Engineer: The target is a DUF6884 domain-containing protein from Actinomycetes, with this sequence: MASPDLLLVTCVYEKADGPRAAKDLYVGPYFARLRRYVGRQAKPWFILSGEHGLVQPEEWMAPYDRALPDTPEWYQEAWGLWVTTRLRLLAGDLKGRVIEIHASRHYVAHVAPHLEEAGAVVEVPLADVPWDEHLNW
The starting binder is a minibinder of 68 residues: MLSEAEKIVIKRVRKVMPKYKDKSDEEALAKAKELAASEGVDPGEPMRDPMRFLWAIEKAAKKEEAAQ

Folding the sequences together gives this model.
Amino acid sequence: MASPDLLLVTCVYEKADGPRAAKDLYVGPYFARLRRYVGRQAKPWFILSGEHGLVQPEEWMAPYDRALPDTPEWYQEAWGLWVTTRLRLLAGDLKGRVIEIHASRHYVAHVAPHLEEAGAVVEVPLADVPWDEHLNW
Amino acid sequence: MLSEAEKIVIKRVRKVMPKYKDKSDEEALAKAKELAASEGVDPGEPMRDPMRFLWAIEKAAKKEEAAQ
């Protein structure tokens, strides 16, 4: 498997009580595990937020309750386009870039097609692993 | 000139406001800013947070249709 050029990680439902850097907003063992994993990669990484789209780890943000699967289809379509647009603005041209995604199938399904259309190679290392086993990863 | 985030916002206006389906991108964007402002969202630049902008458009458009 090719080394990624950048990583996208999912938000989780449980959030801390007040505004803080996005990397510190999501609580619980799954996000903590993702944080450790991306730290070992020494590559740029970004967070997939149901409320805001693509978020930089250092962005200051308040807790929110919007989970992407609970939104209308028109929102989810716009969300995927915005995530891809934001990523291009922050990271530059995506053509030929290897993007590793750690998120549920629903989030992946709404962003990966846009990333691929922009020319990226999308990899989802745990695609064949049930979501509850991701928590033990 | 017209960013991808502005295109997203314009597409939503055309969808929720049938009168704007055939209006220019400029006219649709101006309407989007008007709708966002009516919901207290900064109409300045949708690139900062277009997802909140889209929710404001949806809410405001429903109010305008209900008022008719």
């Amino acid at each position: 498997m090719a080394s990624p050029d950048l990583l996208l990680v999912t938000c989780v439902y449980e959030k801390a009580d007040g505004p803080r850097a996005a990397k510190d907003l999501y609580v619980g063992p799954y996000f903590a595990r993702l944080r450790r994993y991306v730290g070992r990669q020494a590559k740029p990484w970004f967070i997939l937020s149901g409320e805001h789209g693509l978020v930089q780890p250092e962005e200051w943000m308040a807790p929110y309750d919007r989970a992407l699967p609970d939104t209308p289809e028109w929102y989810q379509e716009a969300w995927g386009l915005w995530v891809t647009t934001r990523l291009r603005l922050l990271a530059g041209d995506l053509k030929g870039r290897v993007i590793e995604i750690h998120a549920s199938r629903h989030y992946v399904a709404h962003v990966a097609p846009h990333l691929e259309e922009a020319g990226a190679v999308v990899e989802v290392p745990l695609a064949d692993v049930p979501w509850d086993e991701h928590l033990n990863w | 000139m017209l960013s991808e985030a502005e295109k997203i916002v314009i597409k939503r206006v055309r969808k929720v406001m049938p009168k704007y389906k055939d209006k220019s991108d400029e006219e649709a964007l101006a309407k989007a800013k008007e709708l966002a402002a009516s919901e207290g969202v900064d109409p300045g630049e949708p690139m900062r947070d277009p997802m909140r902008f889209l929710w404001a458009i949806e809410k405001a458009a429903k109010k305008e249709e209900a008022a008719q």
Where on the target does it sit?

Analyst: On a surface rich in aromatics. The target offers one helical stretch from Trp74 to Leu89, including Tyr75, Ala78, Trp79, Leu81, Trp82 and Thr85, flanked by loops holding Glu51, His52, Trp60, Met61, Arg66 and Pro72. The binder covers it with helix 1 (Glu4, Ala5, Ile8, Arg12) and helix 4 (Asp49 to Glu58). Every structure and every binding effect discussed here comes from a prediction model, not from a laboratory test.

Engineer: The first step is M47E, in the loop just before helix 4. How does it fare?

Analyst: It is computed to be neutral, so the parent sequence stays as it is. The binder's Met47 only grazes the target's Trp82, and Glu47 does the same. A side chain with so little contact probably has little to lose.

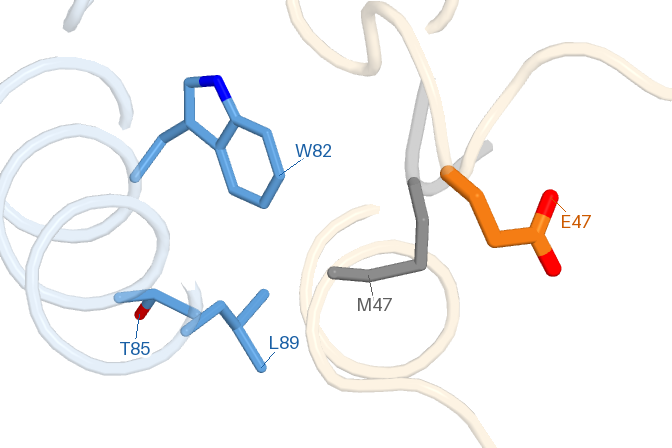
Close-up of M47E, with the old side chain gray, the new one orange, and target residues Trp82, Thr85 and Leu89 blue. Only one of the repeated predictions is pictured each time, with dashes for its possible hydrogen bonds; the text counts only contacts that most of the models share.

Engineer: Next come P50S and M51F together, at the start of helix 4.

Analyst: The pair is predicted to impair binding severely, and the parent sequence is kept. In the parent, Pro50 rests against the target's Trp82, while Met51 reaches His52, Tyr75, Ala78, Trp79 and Trp82. The model finds no dependable bound arrangement for the variant, so its new contacts can't be read. Rigid, bulky Phe may fit that crowded pocket less well than flexible Met, but the two mutations aren't separated.

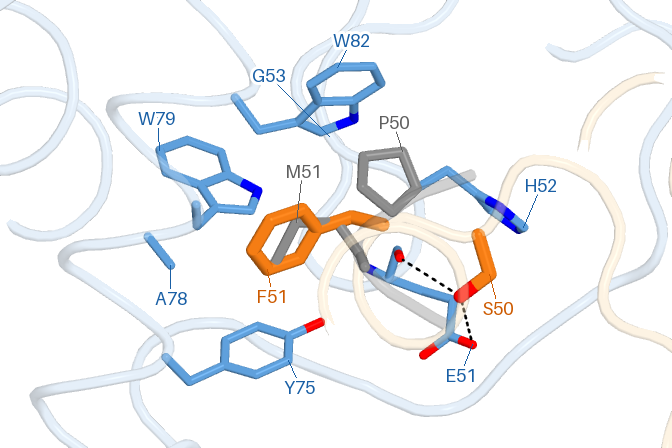
Close-up of P50S and M51F, with target residues including His52, Tyr75, Ala78, Trp79 and Trp82.

Engineer: Then three at once: A5W in helix 1, M47A in the loop and W55D in helix 4.

Analyst: Predicted affinity falls sharply, and none of the three is carried forward. The binder's Trp55 lies against the target's Arg66, Pro72, Trp74 and Tyr75; Ala5 touches Trp82, and Met47 only skims it. No reliable pose emerges for the variant. Swapping a large aromatic for a small charged Asp is a likely contributor, though the step can't assign blame.

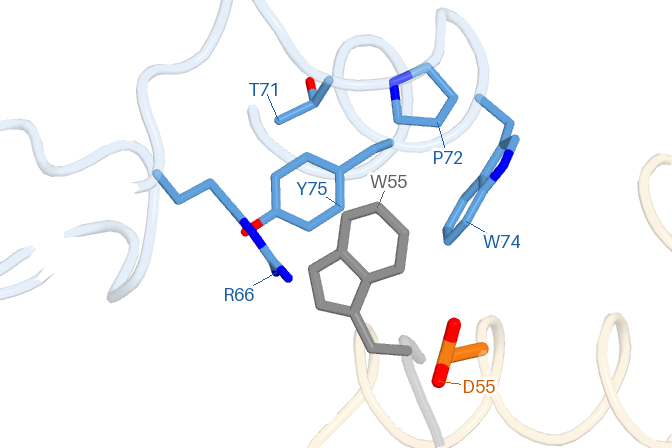
Close-up of W55D, with target residues Arg66, Thr71, Pro72, Trp74 and Tyr75.

Engineer: What about R52F with E58L, both in helix 4?

Analyst: This is computed to be strongly unfavorable, and the parent sequence stands. Its Arg52 contacts the target's His52, and its Glu58 contacts Trp74. Both mutations replace charged side chains with hydrophobic ones, which may suit the partly exposed rim poorly. With the variant's placement uncertain, that remains a guess.

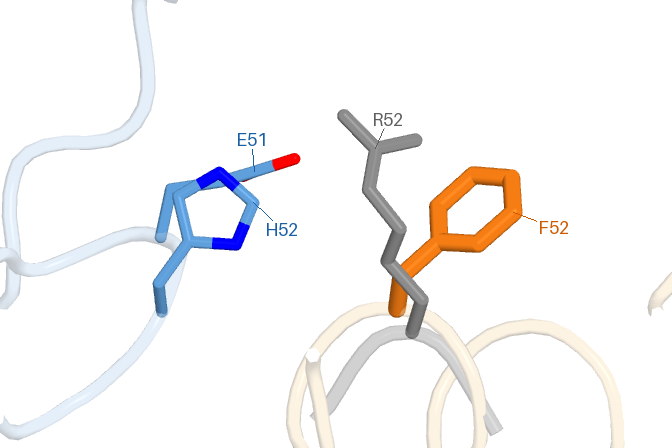
Close-up of R52F, the variant laid onto the parent's pose, with target residues Glu51 and His52.

Engineer: Back to helix 1, with I8V and R12L.

Analyst: Together they are predicted to impair binding, by a plain margin, so neither is kept. Ile8 sits on the target's Leu81 and Trp82, and Arg12 on Trp74. Val is smaller than Ile, and Leu lacks Arg's charge and length, so either change could weaken the contact. The variant's own contacts are not resolved.

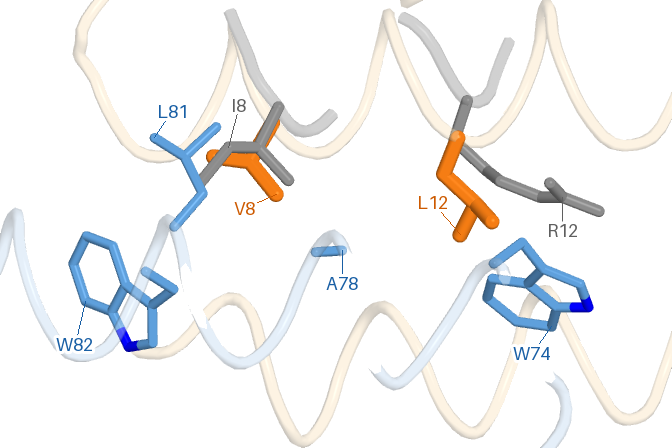
Close-up of I8V and R12L, with target residues Trp74, Ala78, Leu81 and Trp82.

Engineer: Now a single mutation, P50R.

Analyst: Predicted affinity drops by a large amount, and Pro50 stays. Here the effect belongs to one position: Pro50 lies against the target's Trp82, and Arg puts a long, charged side chain there instead. The likely problem is charge and bulk where a compact nonpolar group sat, although the model gives no trustworthy pose to confirm it.

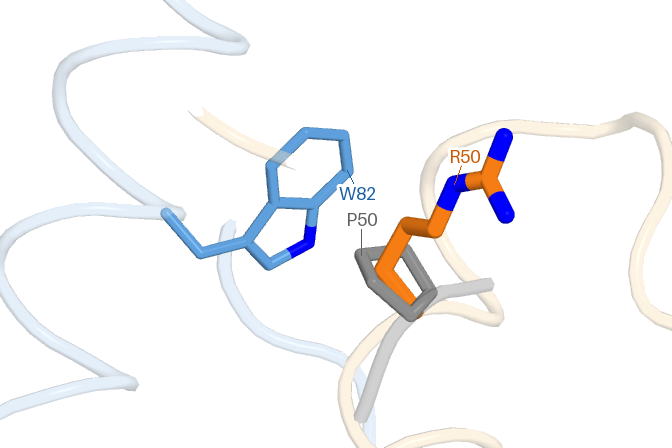
Close-up of P50R, with target residue Trp82.

Engineer: R52L and E58D are next, in helix 4.

Analyst: The pair is computed to make essentially no difference, so the parent sequence is unchanged. Leu52 touches the target's Glu51 where Arg52 touched His52, and Asp58 still contacts Trp74. One contact is exchanged and the other kept, which fits a neutral result.

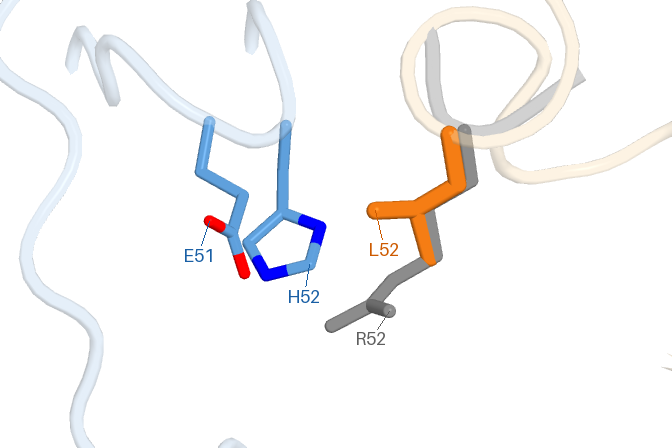
Close-up of R52L, with target residues Glu51 and His52.

Engineer: Then I8F and V13L in helix 1, plus G44A in a loop.

Analyst: This trio is predicted to improve binding, and all three mutations enter the parent sequence. Phe8 keeps Ile8's contacts with the target's Leu81 and Trp82 and adds Ala78, while the binder's Glu4 gains Leu89. Positions 13 and 44 have no steady target contact before or after. A larger aromatic at position 8 is the most visible explanation, but the other two may help too.

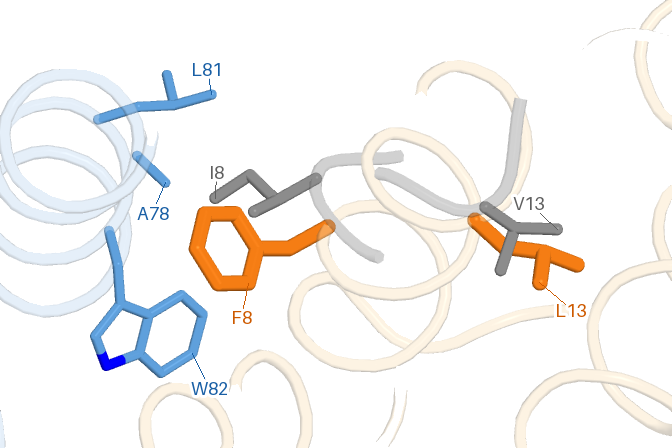
Close-up of I8F and V13L, with target residues Ala78, Leu81 and Trp82.

Engineer: With that new parent, what do R52A, W55R and E58K do in helix 4?

Analyst: They are computed to be very unfavorable, and the parent sequence remains. Its Trp55 spans the target's Arg66, Thr71, Pro72, Trp74 and Tyr75, and Glu58 touches Trp74; Arg52 has no lasting contact in this parent. The variant has no settled pose. Arg55 would bring positive charge near the target's own Arg66, a plausible source of repulsion.

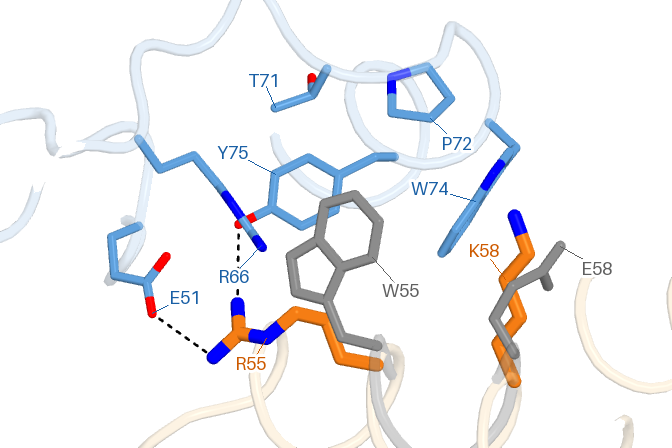
Close-up of W55R and E58K, with target residues Glu51, Arg66, Thr71, Pro72, Trp74 and Tyr75.

Engineer: R12D, D49N and E58I come next.

Analyst: Predicted affinity falls clearly, and all three are dropped. Asp12 loses Arg12's hold on the target's Trp74 and only brushes Ala78. The hydrogen bond from Asp49 to His52 fades to a marginal contact with Asn49. Ile58 keeps Trp74 and adds Tyr75; Lys15 and Val16 also reach Trp74, and Leu54 reaches Tyr75, but Trp55 lets go of Trp74. The losses at 12 and 49 may outweigh these gains.

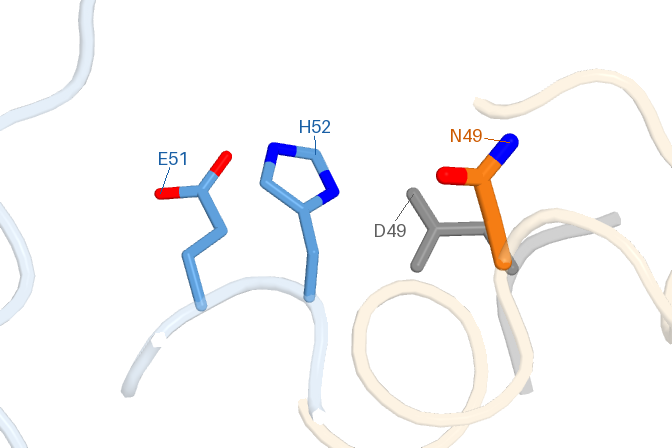
Close-up of D49N, with target residues Glu51 and His52.

Engineer: And A5V, K11Y and E58Y?

Analyst: They are predicted to impair binding, again plainly, so the parent sequence holds. Val5 still touches the target's Trp82, Tyr58 still touches Trp74, and Tyr11 makes fuller contact with Leu81 than Lys11 did. Meanwhile the binder's Arg12 shifts from Trp74 to Ala78. That shift may cost something, but the contacts don't fully explain the result.

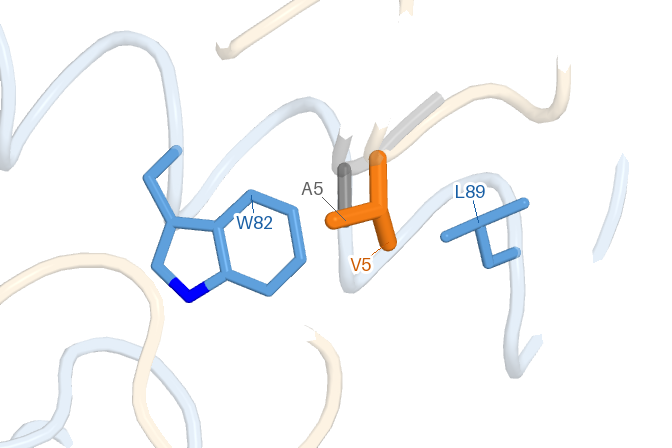
Close-up of A5V, with target residues Trp82 and Leu89.

Engineer: M47E returns, now with R48K beside it at the start of helix 4.

Analyst: In this parent the pair is computed to be favorable, and both mutations are carried forward. None of the old or new side chains holds a steady target contact, so the interface offers no explanation. R48K conserves positive charge, while M47E introduces a negative one; which matters more is unknown.

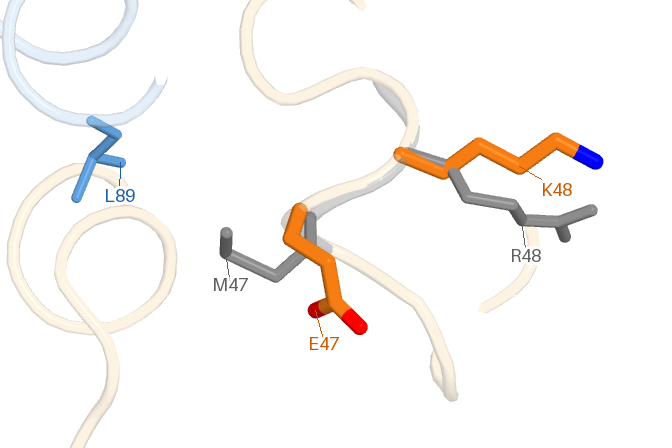
Close-up of M47E and R48K, with target residue Leu89.

Engineer: M51E and E58H follow, in helix 4.

Analyst: Predicted affinity collapses, and neither is kept. Met51 is nestled among the target's Tyr75, Trp79 and Trp82, while Glu58 contacts Trp74. A charged Glu is probably a poor replacement for Met among those aromatics. The model can't place the variant with confidence, and E58H may share the blame.

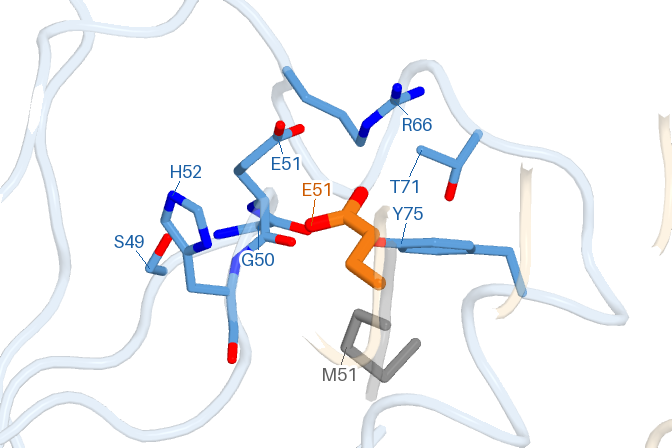
Close-up of M51E, the variant laid onto the parent's pose, with target residues including Glu51, His52, Arg66, Thr71 and Tyr75.

Engineer: Now D49N together with P50L.

Analyst: The pair is predicted to improve binding, and both join the parent sequence. Asn49 loses Asp49's hydrogen bond to the target's His52, and Phe8 loses Ala78, yet Leu50 keeps Pro50's contact with Trp82. Glu47 now touches Trp82 too, and the binder's Arg52 forms a salt bridge with the target's Glu51. Leu probably works because it stays nonpolar against Trp82, though D49N is not tested apart.

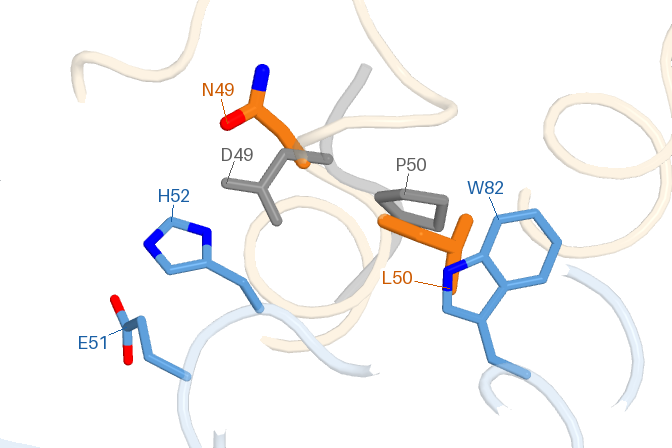
Close-up of D49N and P50L, with target residues Glu51, His52 and Trp82.

Engineer: From there, E47Q and R52E.

Analyst: They are computed to be highly unfavorable, so both are rejected. Glu47 touches the target's Trp82, and its backbone hydrogen-bonds to Arg86; Arg52 contacts His52 and Glu51, with a salt bridge to the latter. R52E would set negative charge against negative Glu51, a likely penalty. The variant's pose is unreliable, and E47Q can't be judged separately.

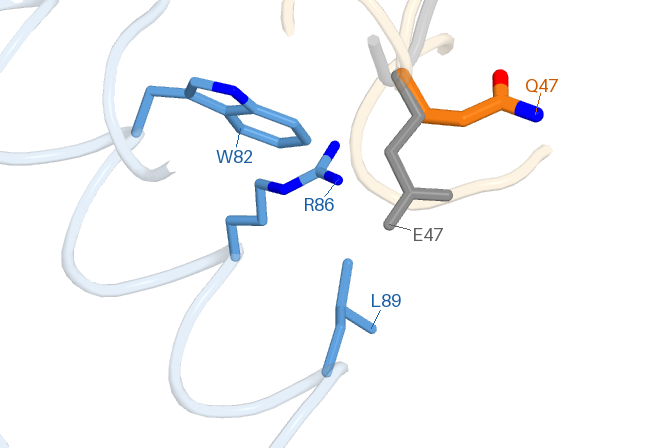
Close-up of E47Q, the variant laid onto the parent's pose, with target residues Trp82, Arg86 and Leu89.

Engineer: R12V with E58V?

Analyst: Predicted affinity falls heavily, and the parent sequence is retained. Val12 has no steady contact where Arg12 met the target's Trp74, while Val58 still touches that Trp. Glu47 gains a salt bridge with Arg86, and Trp55 trades Trp74 for Thr71. Val is shorter than Arg and uncharged, so the lost contact at position 12 is a reasonable suspect, not a proven one.

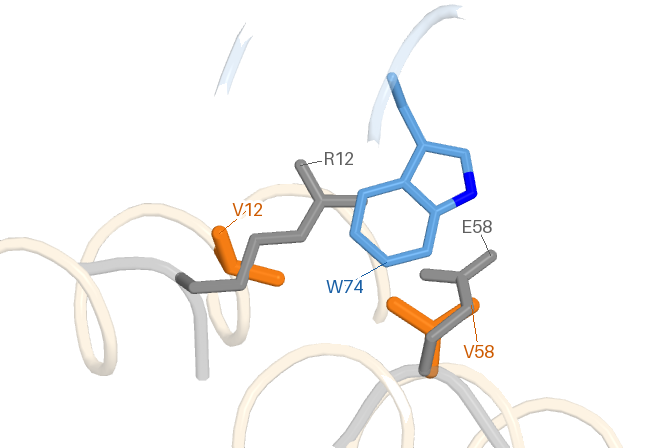
Close-up of R12V and E58V, with target residue Trp74.

Engineer: E47A and E58D are the next pair.

Analyst: This step is predicted to impair binding greatly, and the parent keeps both Glu residues. Glu47 contacts the target's Trp82 and hydrogen-bonds to Arg86 through its backbone; Glu58 contacts Trp74. Ala removes the negative charge near positive Arg86, which may matter, but no firm pose is available and the mutations are not separated.

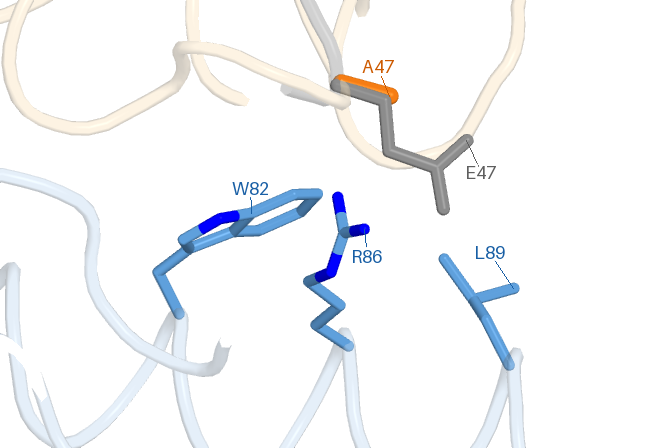
Close-up of E47A, the variant laid onto the parent's pose, with target residues Trp82, Arg86 and Leu89.

Engineer: And A5W, this time by itself?

Analyst: Alone in this parent, it is computed to be favorable, and it is carried forward. Trp5 keeps Ala5's contact with the target's Trp82, presumably offering it a larger aromatic surface. Nearby, the backbones of Glu47 and Lys48 hydrogen-bond to Trp82 and His52, and Lys48's side chain hydrogen-bonds to the backbone of Trp60.

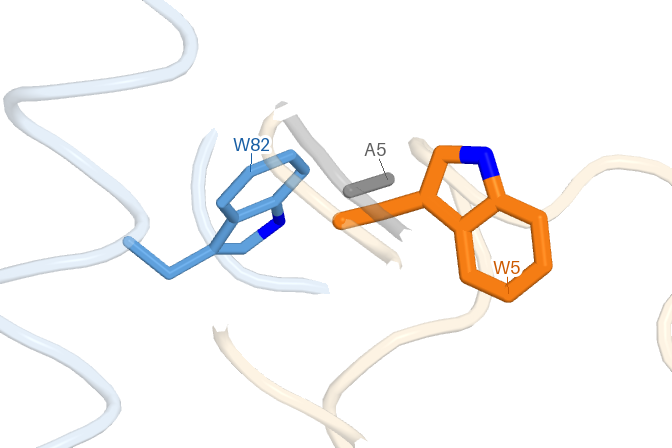
Close-up of A5W, with target residue Trp82.

Engineer: Which design ends up best overall?

Analyst: The parent sequence including A5W, with a large predicted gain over the start. It carries A5W, I8F, V13L, G44A, M47E, R48K, D49N and P50L: MLSEWEKFVIKRLRKVMPKYKDKSDEEALAKAKELAASEGVDPAEPEKNLMRFLWAIEKAAKKEEAAQ

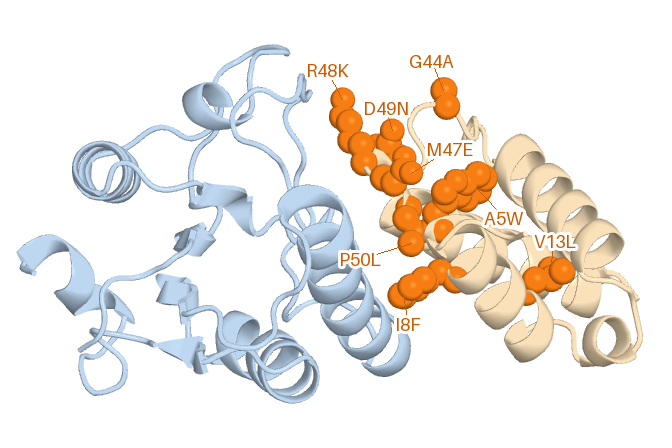
The whole final complex, target pale blue and binder pale orange, with the side chains that differ from the start as orange spheres.

Engineer: So what does this target want from a binder?

Analyst: The predictions favor broad nonpolar contact with the aromatic helix, framed by well-placed charge. Around the target's Trp82, they favor Trp at position 5, Phe at 8 and Leu at 50. P50R is the clearest warning, since it fails alone; Trp5 gains alone, but fared badly alongside M47A and W55D, so context matters. Met51 and Trp55 appear to be anchors: each replacement tried, Phe or Glu at 51 and Asp or Arg at 55, comes with a large predicted loss, though always in company.

At the edges, Arg12 against Trp74 looks worth keeping, as Leu, Asp and Val all appear in losing combinations. Arg52 can pair with the target's Glu51; Leu was tolerated there in an early parent, but a negative charge looks unwise. Glu47 seems useful near Arg86 in the later design, although its benefit depends on context. Asn49 is acceptable beside Leu50, and in the final model it hydrogen-bonds to His52. No substitute for Glu58 brings a predicted gain, yet none was tested alone, so keeping Glu is the cautious choice. Above all, the predictions advise against placing charge in the aromatic pocket or giving up the large side chain at 55.